Interviewer: The target is the DUF7000 domain-containing protein from Proteiniclasticum.

Target sequence: MSDFSKEVESYKEVLKAYNVQEIYKEIILYMRFLRQDFQKENESFRIGGLYEGLMDMTYFSIATDRLLQKKLKLALVFVHGKGSLEMWISGQNREVMKKYRTYFSADPGFFLPAFHEEDNEDALLEFTLAEGKDLPEKEDAYKAVAPMVKNILEQMEKQLENLD

Starting minibinder: MKKELYVGYIYKPNGKGILFQVELEPDENIIKEFFEELKKRFPEVDYSKVEELKVDEDLAVYEVDGYKVVLFFKGYPIER

Here is the predicted structure of the unmutated complex.
Amino acid sequence: MSDFSKEVESYKEVLKAYNVQEIYKEIILYMRFLRQDFQKENESFRIGGLYEGLMDMTYFSIATDRLLQKKLKLALVFVHGKGSLEMWISGQNREVMKKYRTYFSADPGFFLPAFHEEDNEDALLEFTLAEGKDLPEKEDAYKAVAPMVKNILEQMEKQLENLD
Amino acid sequence: MKKELYVGYIYKPNGKGILFQVELEPDENIIKEFFEELKKRFPEVDYSKVEELKVDEDLAVYEVDGYKVVLFFKGYPIER
Repeated sequence: MSDFSKEVESYKEVLKAYNVQEIYKEIILYMRFLRQDFQKENESFRIGGLYEGLMDMTYFSIATDRLLQKKLKLALVFVHGKGSLEMWISGQNREVMKKYRTYFSADPGFFLPAFHEEDNEDALLEFTLAEGKDLPEKEDAYKAVAPMVKNILEQMEKQLENLD
Repeated sequence: MKKELYVGYIYKPNGKGILFQVELEPDENIIKEFFEELKKRFPEVDYSKVEELKVDEDLAVYEVDGYKVVLFFKGYPIER
């Protein structure tokens, strides 16, 4: 029996044991409704398309004129392996990431608490919005997370106002 | 004073930060109330020593048991 054949047999057993297909669909719908609410409730936000993923991450981006001026990206990310809804802020490219990592590392006590750079190359700042038993129902997700997202955006815009 | 919705943030060294919402009265006791809510949400944290790192008009930052803890002072109406 080939290694691929063994892998397919394991895949079949997972699909029999758990409702993975329906759960995955529900996660996609969860993130789609969240995206729709952010777009509906915030005319000044530029909302990217939903990246459904391959059971790794499902996410969409939020951009504002101020984020774009600072060459920053924001994403709301469902991390499938953690079962967490997260907000990631990153630079648009590698050099921007290095610039901001240097900036945040140089100012202990900066209002955006620094994170250690070793654990996520794709994010400058990583915030957990909800996880586990605290995950809101799909219909309540926007209300549950929007104040946190907006607050962090506002604080970042203030903190970075004079940088550049 | 009527309670408003506030955003808090708790960051563990070598971990990720957790954002959360709390309902607090916007008065002189807001920090005390904030820590009362923190104790309910994060009972594993040792609150015996709290170090104030920064307080300005926008936020307060503390260090507690190796965690950084932030209260953002912008309040929001509570939606029912």

Designer: Every structure and binding outcome here is predicted, and none is measured.

Interviewer: What does the first step, V7L/V70M/Y76T, do?

Designer: It ranks far lower than the start, which remains the baseline. Originally, binder Val7 rests against target Met148 and Asn151, binder Tyr76 hydrogen-bonds to that asparagine, and binder Val70 has no stable contact. The variant cannot be placed reliably, so the culprit is unclear.

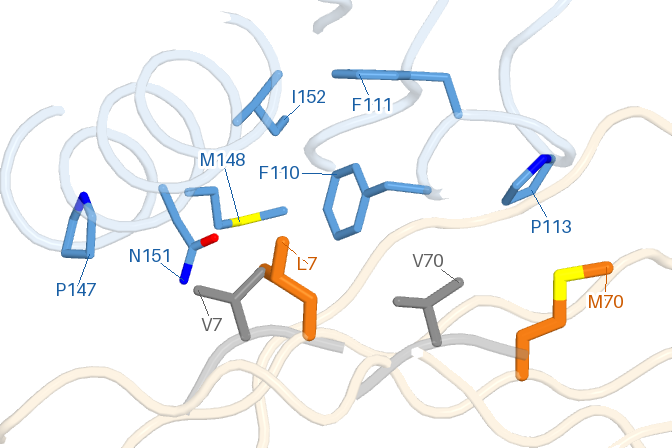
V7L and V70M near target Phe111, Met148 and Asn151, with old side chains gray, new ones orange and target residues blue. The close-ups each come from a single predicted structure, whose polar contacts are dashed; the text counts only contacts that most of the models share.

Interviewer: And Q21G/V70Y/F72R?

Designer: That is predicted to diminish binding greatly, with no dependable pose. In the baseline, binder Gln21 hydrogen-bonds to the backbone of target Ala144, and binder Phe72 lies against target Phe111, Asn151, Ile152 and Gln155. Arginine may suit that partly greasy patch poorly, but its effect is not isolated.

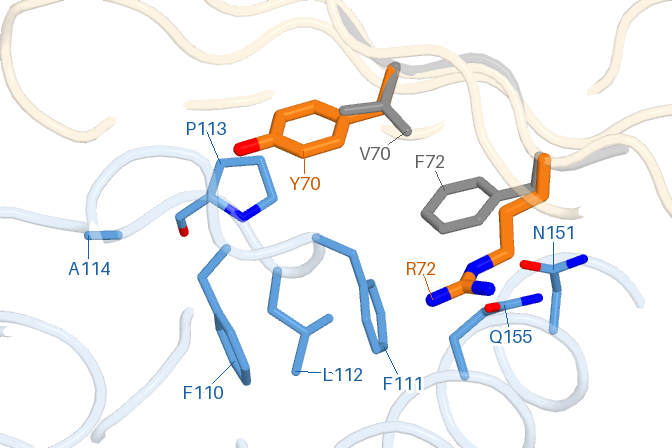
F72R and V70Y overlaid on the earlier pose, near target Phe111, Asn151 and Gln155.

Interviewer: How about I18V/K74Q?

Designer: It also ranks far lower, and its placement is uncertain. Binder Ile18 only grazes target Thr128, whereas binder Lys74 forms a salt bridge with target Glu154. Losing that charge pair is a plausible cause.

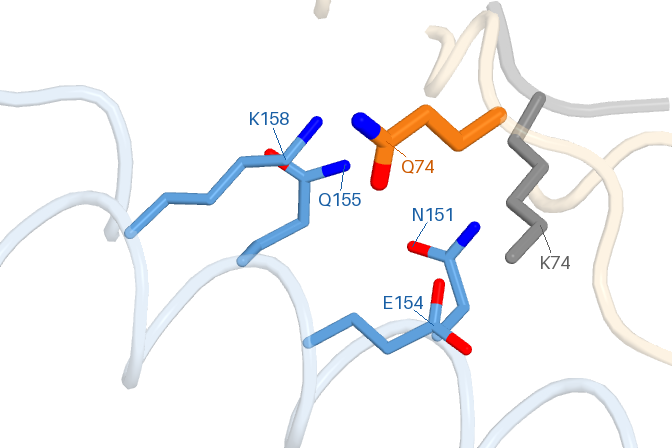
K74Q overlaid on the earlier pose, near target Glu154 and Lys158.

Interviewer: What happens with V7T/Y9A?

Designer: This pair is predicted to boost binding and becomes the baseline. On the binder's first strand, Thr7 keeps valine's packing against target Met148 and Asn151 and adds a hydrogen bond to the latter, while binder Tyr76 loses its own. Threonine offers a hydroxyl at much the same size, which may help. However, binder Ala9 also gives up tyrosine's contact with target Phe127, so neither mutation gets sole credit.

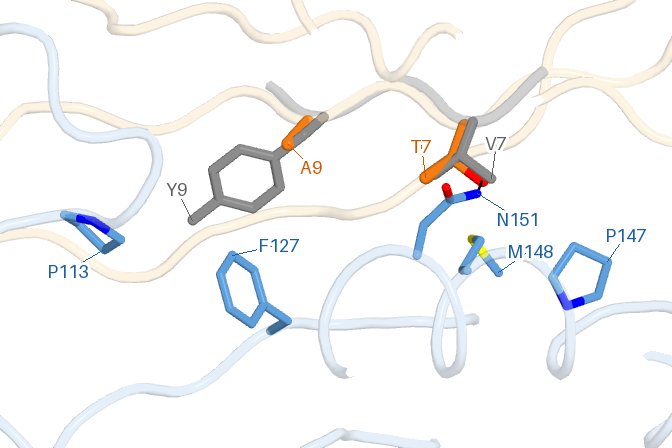
V7T and Y9A with target Phe127, Met148 and Asn151.

Interviewer: Where does F20S/L53Y/Y76F land?

Designer: Far lower than the new baseline. The binder adopts a different pose in which none of these positions holds a contact. Previously, binder Tyr76 leans on target Pro147, while the other two merely brush the target.

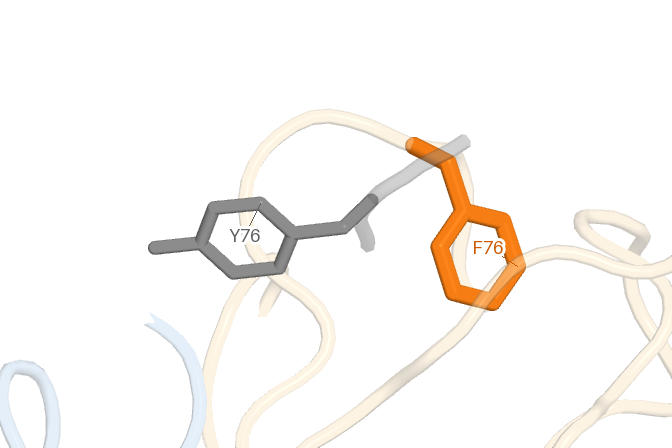
Y76F, with the old binder overlaid on the new pose and no target residue close enough to draw.

Interviewer: And F20W/L53E/D58P?

Designer: Predicted binding diminishes sharply, and no reliable complex emerges. In the baseline, Asp58 in a binder loop touches target Gln155 and pairs with target Lys158. Proline removes the charge and constrains the loop, though the other mutations may matter too.

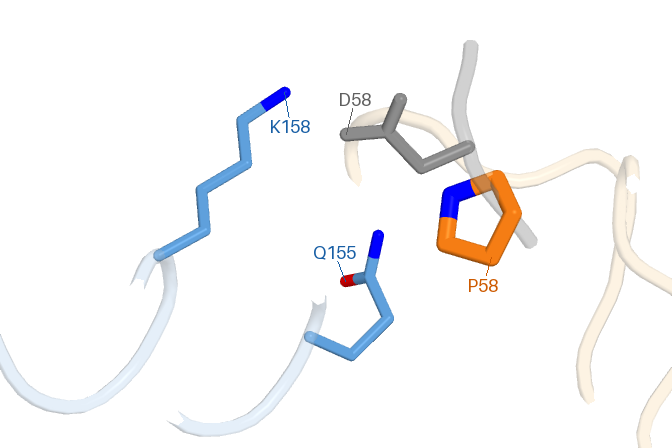
D58P overlaid on the earlier pose, beside target Gln155 and Lys158.

Interviewer: What about Q21W/V70L?

Designer: It ranks lower. Binder Trp21 keeps the hydrogen bond to target Ala144 and reaches target Pro147, while binder Leu70 meets target Phe111 as valine now does. Yet binder Thr7 loses its packing against target Asn151, so the extra bulk may disturb the fit.

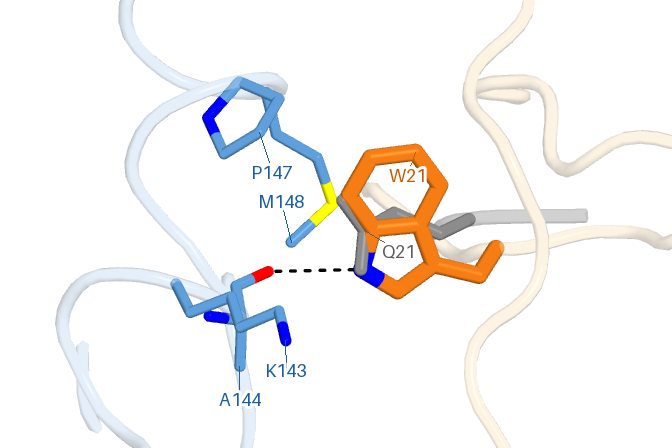
Q21W with target Ala144, Pro147 and Met148.

Interviewer: How does G15I/L19E fare?

Designer: It ranks far lower, without a trustworthy pose. Binder Gly15 hardly reaches the target, but Leu19, on the binder's second strand, nestles among target Phe127, Leu129, Met148 and Ile152 and pairs its backbone with target Thr128. Burying a charge in that hydrophobic pocket is probably costly.

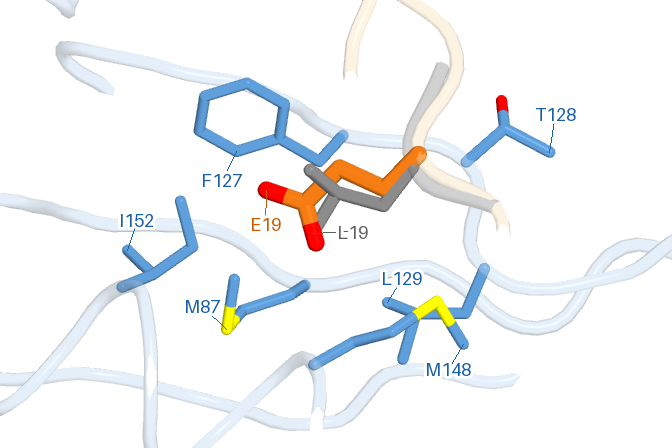
L19E overlaid on the earlier pose, among target Phe127, Leu129, Met148 and Ile152.

Interviewer: And G17L/K68F?

Designer: The ranking is essentially unchanged, so the baseline stays. Binder Leu17 gains contact with target Phe127 and keeps the backbone bond to target Thr128, but loses the one to Glu126. Binder Phe68 gives up lysine's hydrogen bonds to the backbone of target Pro108 and Phe110. Gains and losses may cancel.

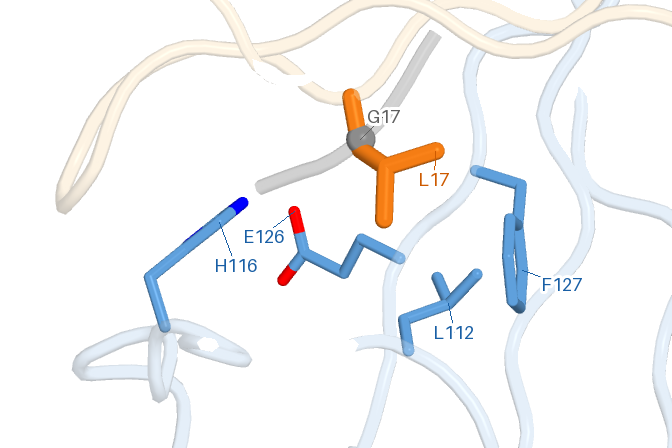
G17L beside target Glu126 and Phe127.

Interviewer: What comes of Y11F/F72W?

Designer: It is predicted to diminish binding. Lacking the hydroxyl, binder Phe11 loses a hydrogen bond to the backbone of target Phe111. Binder Trp72 keeps the same partners, but binder Gln21, Glu57 and Leu59 each lose an interaction, perhaps because the larger ring shifts the fit.

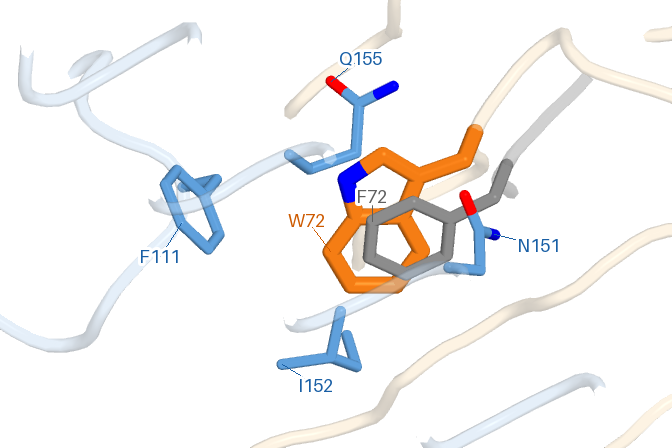
F72W with target Phe111, Asn151, Ile152 and Gln155.

Interviewer: And K68M/E79K?

Designer: This ranks higher and is carried forward. On the binder's fifth strand, Met68 trades lysine's hydrogen bonds for nonpolar contact with target Leu112 and Pro113. Binder Lys79 loses glutamate's salt bridge to target Lys143, while binder Gly15 gains a backbone bond to target Glu126. The new contacts may outweigh the lost ones.

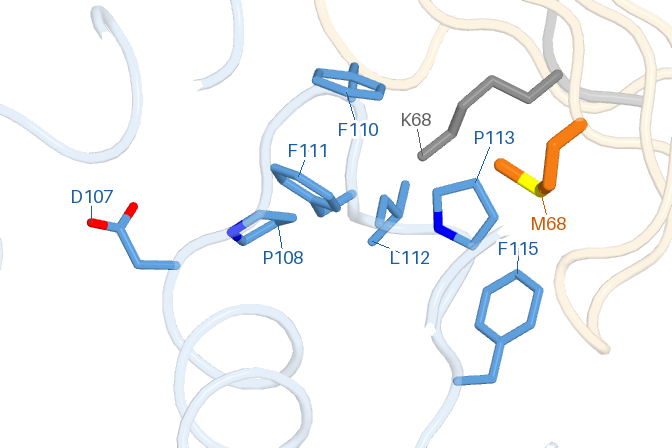
K68M near target Pro108, Phe110, Leu112 and Pro113.

Interviewer: What does Y11F/L59P do?

Designer: It ranks far lower, with no convincing placement. In this baseline, binder Tyr11 hydrogen-bonds to the backbone of target Phe110, and binder Leu59 touches target Phe110 and Gln155. Proline lacks a backbone amide hydrogen and may distort the binder's fourth strand.

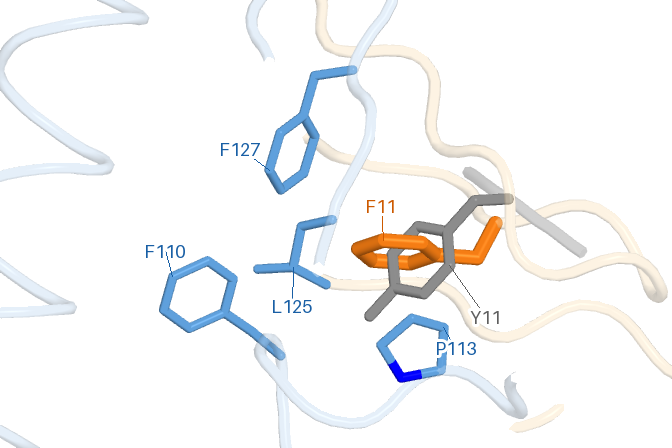
Y11F with target Phe110, Pro113, Leu125 and Phe127.

Interviewer: How about E4Y/Y11F/M68K?

Designer: Together they are predicted to boost binding, making a new baseline. The binder's restored Lys68 hydrogen-bonds to the backbone of target Pro108, Phe110 and Leu112, a loop whose carbonyls should suit its amine. Binder Phe11 loses its hydrogen bond but stays against target Pro113 and Phe127, and binder Tyr4 makes no lasting contact. Binder Lys54 also gains a hydrogen bond to target Gln159. Since both directions at position 68 appear in improved designs, neither residue is clearly superior.

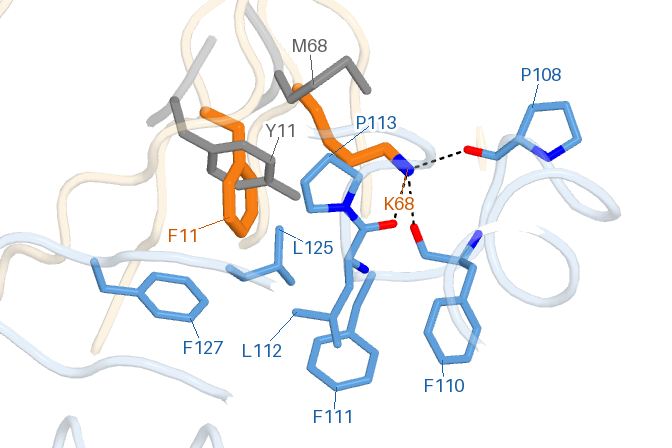
Y11F and M68K with target Pro108, Phe110, Leu112, Pro113 and Phe127.

Interviewer: And V61I/K79R?

Designer: That one ranks lower. Binder Ile61 retains target Phe111 but loses Gly109, and binder Lys54 lets go of target Gly109 and Gln159. Binder position 79 only skims target Lys143 either way, so crowding by isoleucine is a possible explanation.

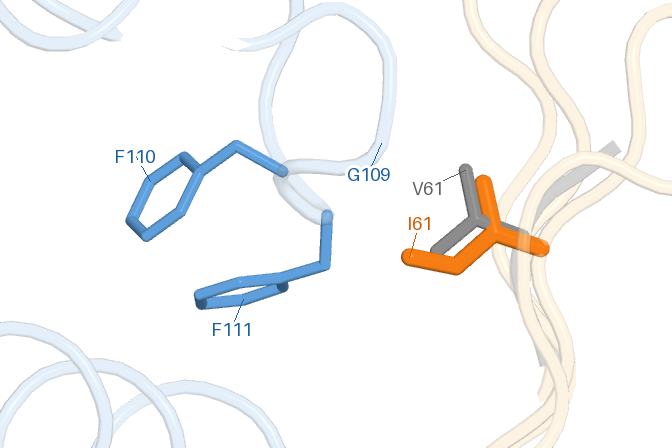
V61I beside target Gly109, Phe110 and Phe111.

Interviewer: What about D56N/L59P?

Designer: Binding is predicted to diminish greatly. Binder position 56 has no stable contact before or after, and binder Pro59 keeps leucine's partners, now target Phe111 and Gln155. Nearby, binder Asp58 exchanges packing against target Gln155 and Lys158 for a hydrogen bond to the former, and binder Lys54 loses its bond to target Gln159, suggesting local distortion.

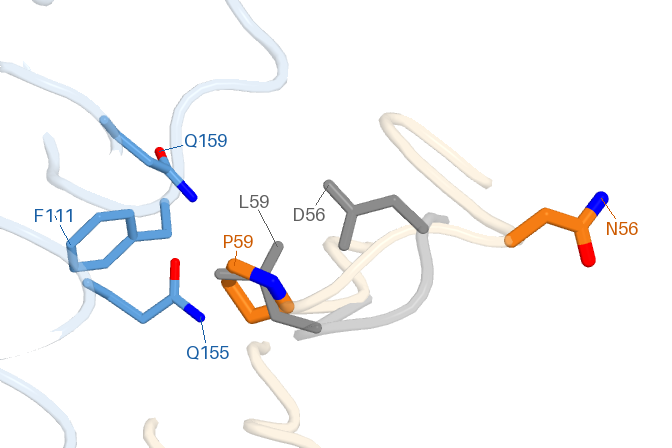
L59P and D56N with target Phe111, Gln155 and Gln159.

Interviewer: How does N14F/Y76L compare?

Designer: It ranks far lower. Binder position 14 remains at the fringe, near target Phe115. Binder Leu76 keeps target Pro147 but loses Lys150, and binder Val61 slips off target Gly109. These modest changes do not readily explain so large a drop.

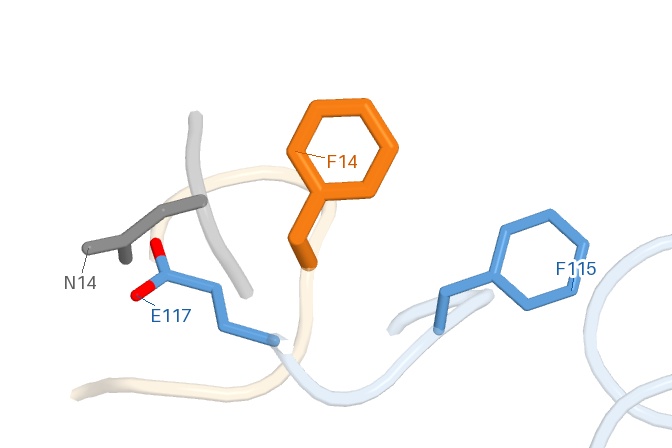
N14F near target Phe115 and Glu117.

Interviewer: And I10L/K32E?

Designer: It ranks about level and is not kept. Neither binder position, on the first strand and first helix respectively, consistently touches the target, which fits the neutral result.

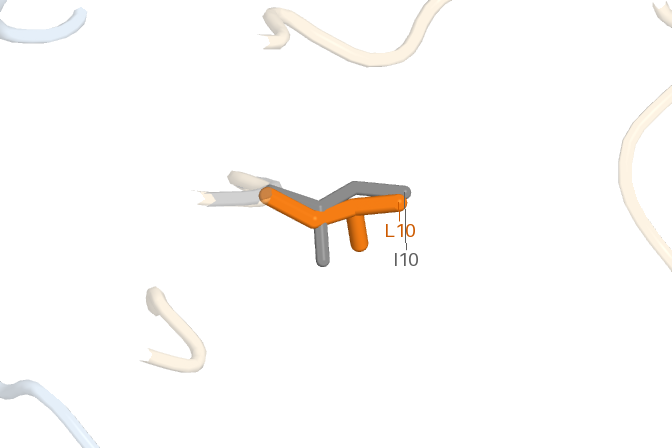
I10L, with no target residue close enough to draw.

Interviewer: What happens with V45I/L59P/E63R?

Designer: It is predicted to diminish binding. Binder Ile45 makes no stable contact, and binder Arg63 just grazes target Pro108. With Pro59, binder Asp58 again loses its packing, and binder Lys54 swaps target Gln159 for a salt bridge with target Asp107. Every step containing L59P ranks lower, which implicates proline without isolating it.

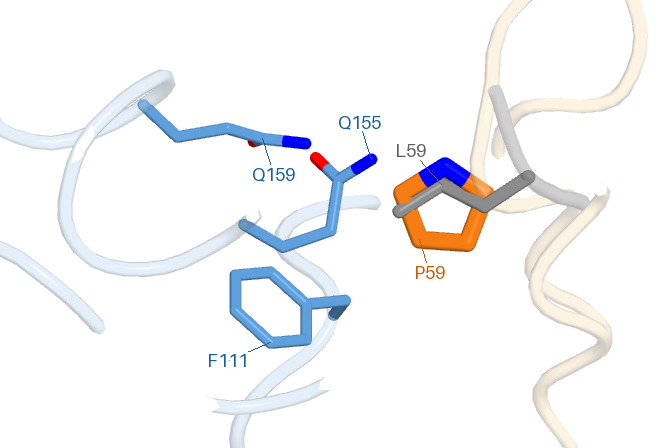
L59P with target Phe111, Gln155 and Gln159.

Interviewer: Which design is best overall?

Designer: The one carrying E4Y/V7T/Y9A/Y11F/E79K, which ranks far higher than the start and has a confidently predicted interface.

Final sequence: MKKYLYTGAIFKPNGKGILFQVELEPDENIIKEFFEELKKRFPEVDYSKVEELKVDEDLAVYEVDGYKVVLFFKGYPIKR

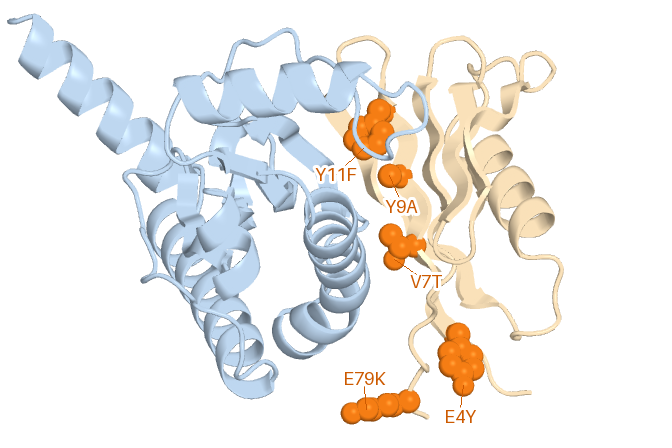
The final complex, with the target pale blue, the binder pale orange and side chains differing from the start as orange spheres.

Interviewer: What does this target want from a binder?

Designer: The predictions favor a strand that pairs with the backbone of target Glu126 and Thr128 through binder Gly17 and Leu19, with that leucine filling the hydrophobic pocket. They also favor nonpolar side chains around target Phe111, supplied by binder Leu59, Val61, Val70 and Phe72, and an aromatic ring at binder position 11 against target Pro113 and Phe127.

Around this core, the favored design uses polar partners: binder Thr7 for target Asn151, binder Gln21 for the backbone of target Ala144, binder Lys54 for target Gln159, binder Asp58 for target Lys158, and binder Lys74 for target Glu154. Binder Tyr76 covers target Pro147 and Lys150, while binder position 68 accepts lysine or methionine.

Although the mutations all come in groups, the predictions argue against charges at binder positions 19 and 72, proline at 58 or 59, extra bulk at 21, 61, 70 or 72, and replacing binder Lys74 or Tyr76.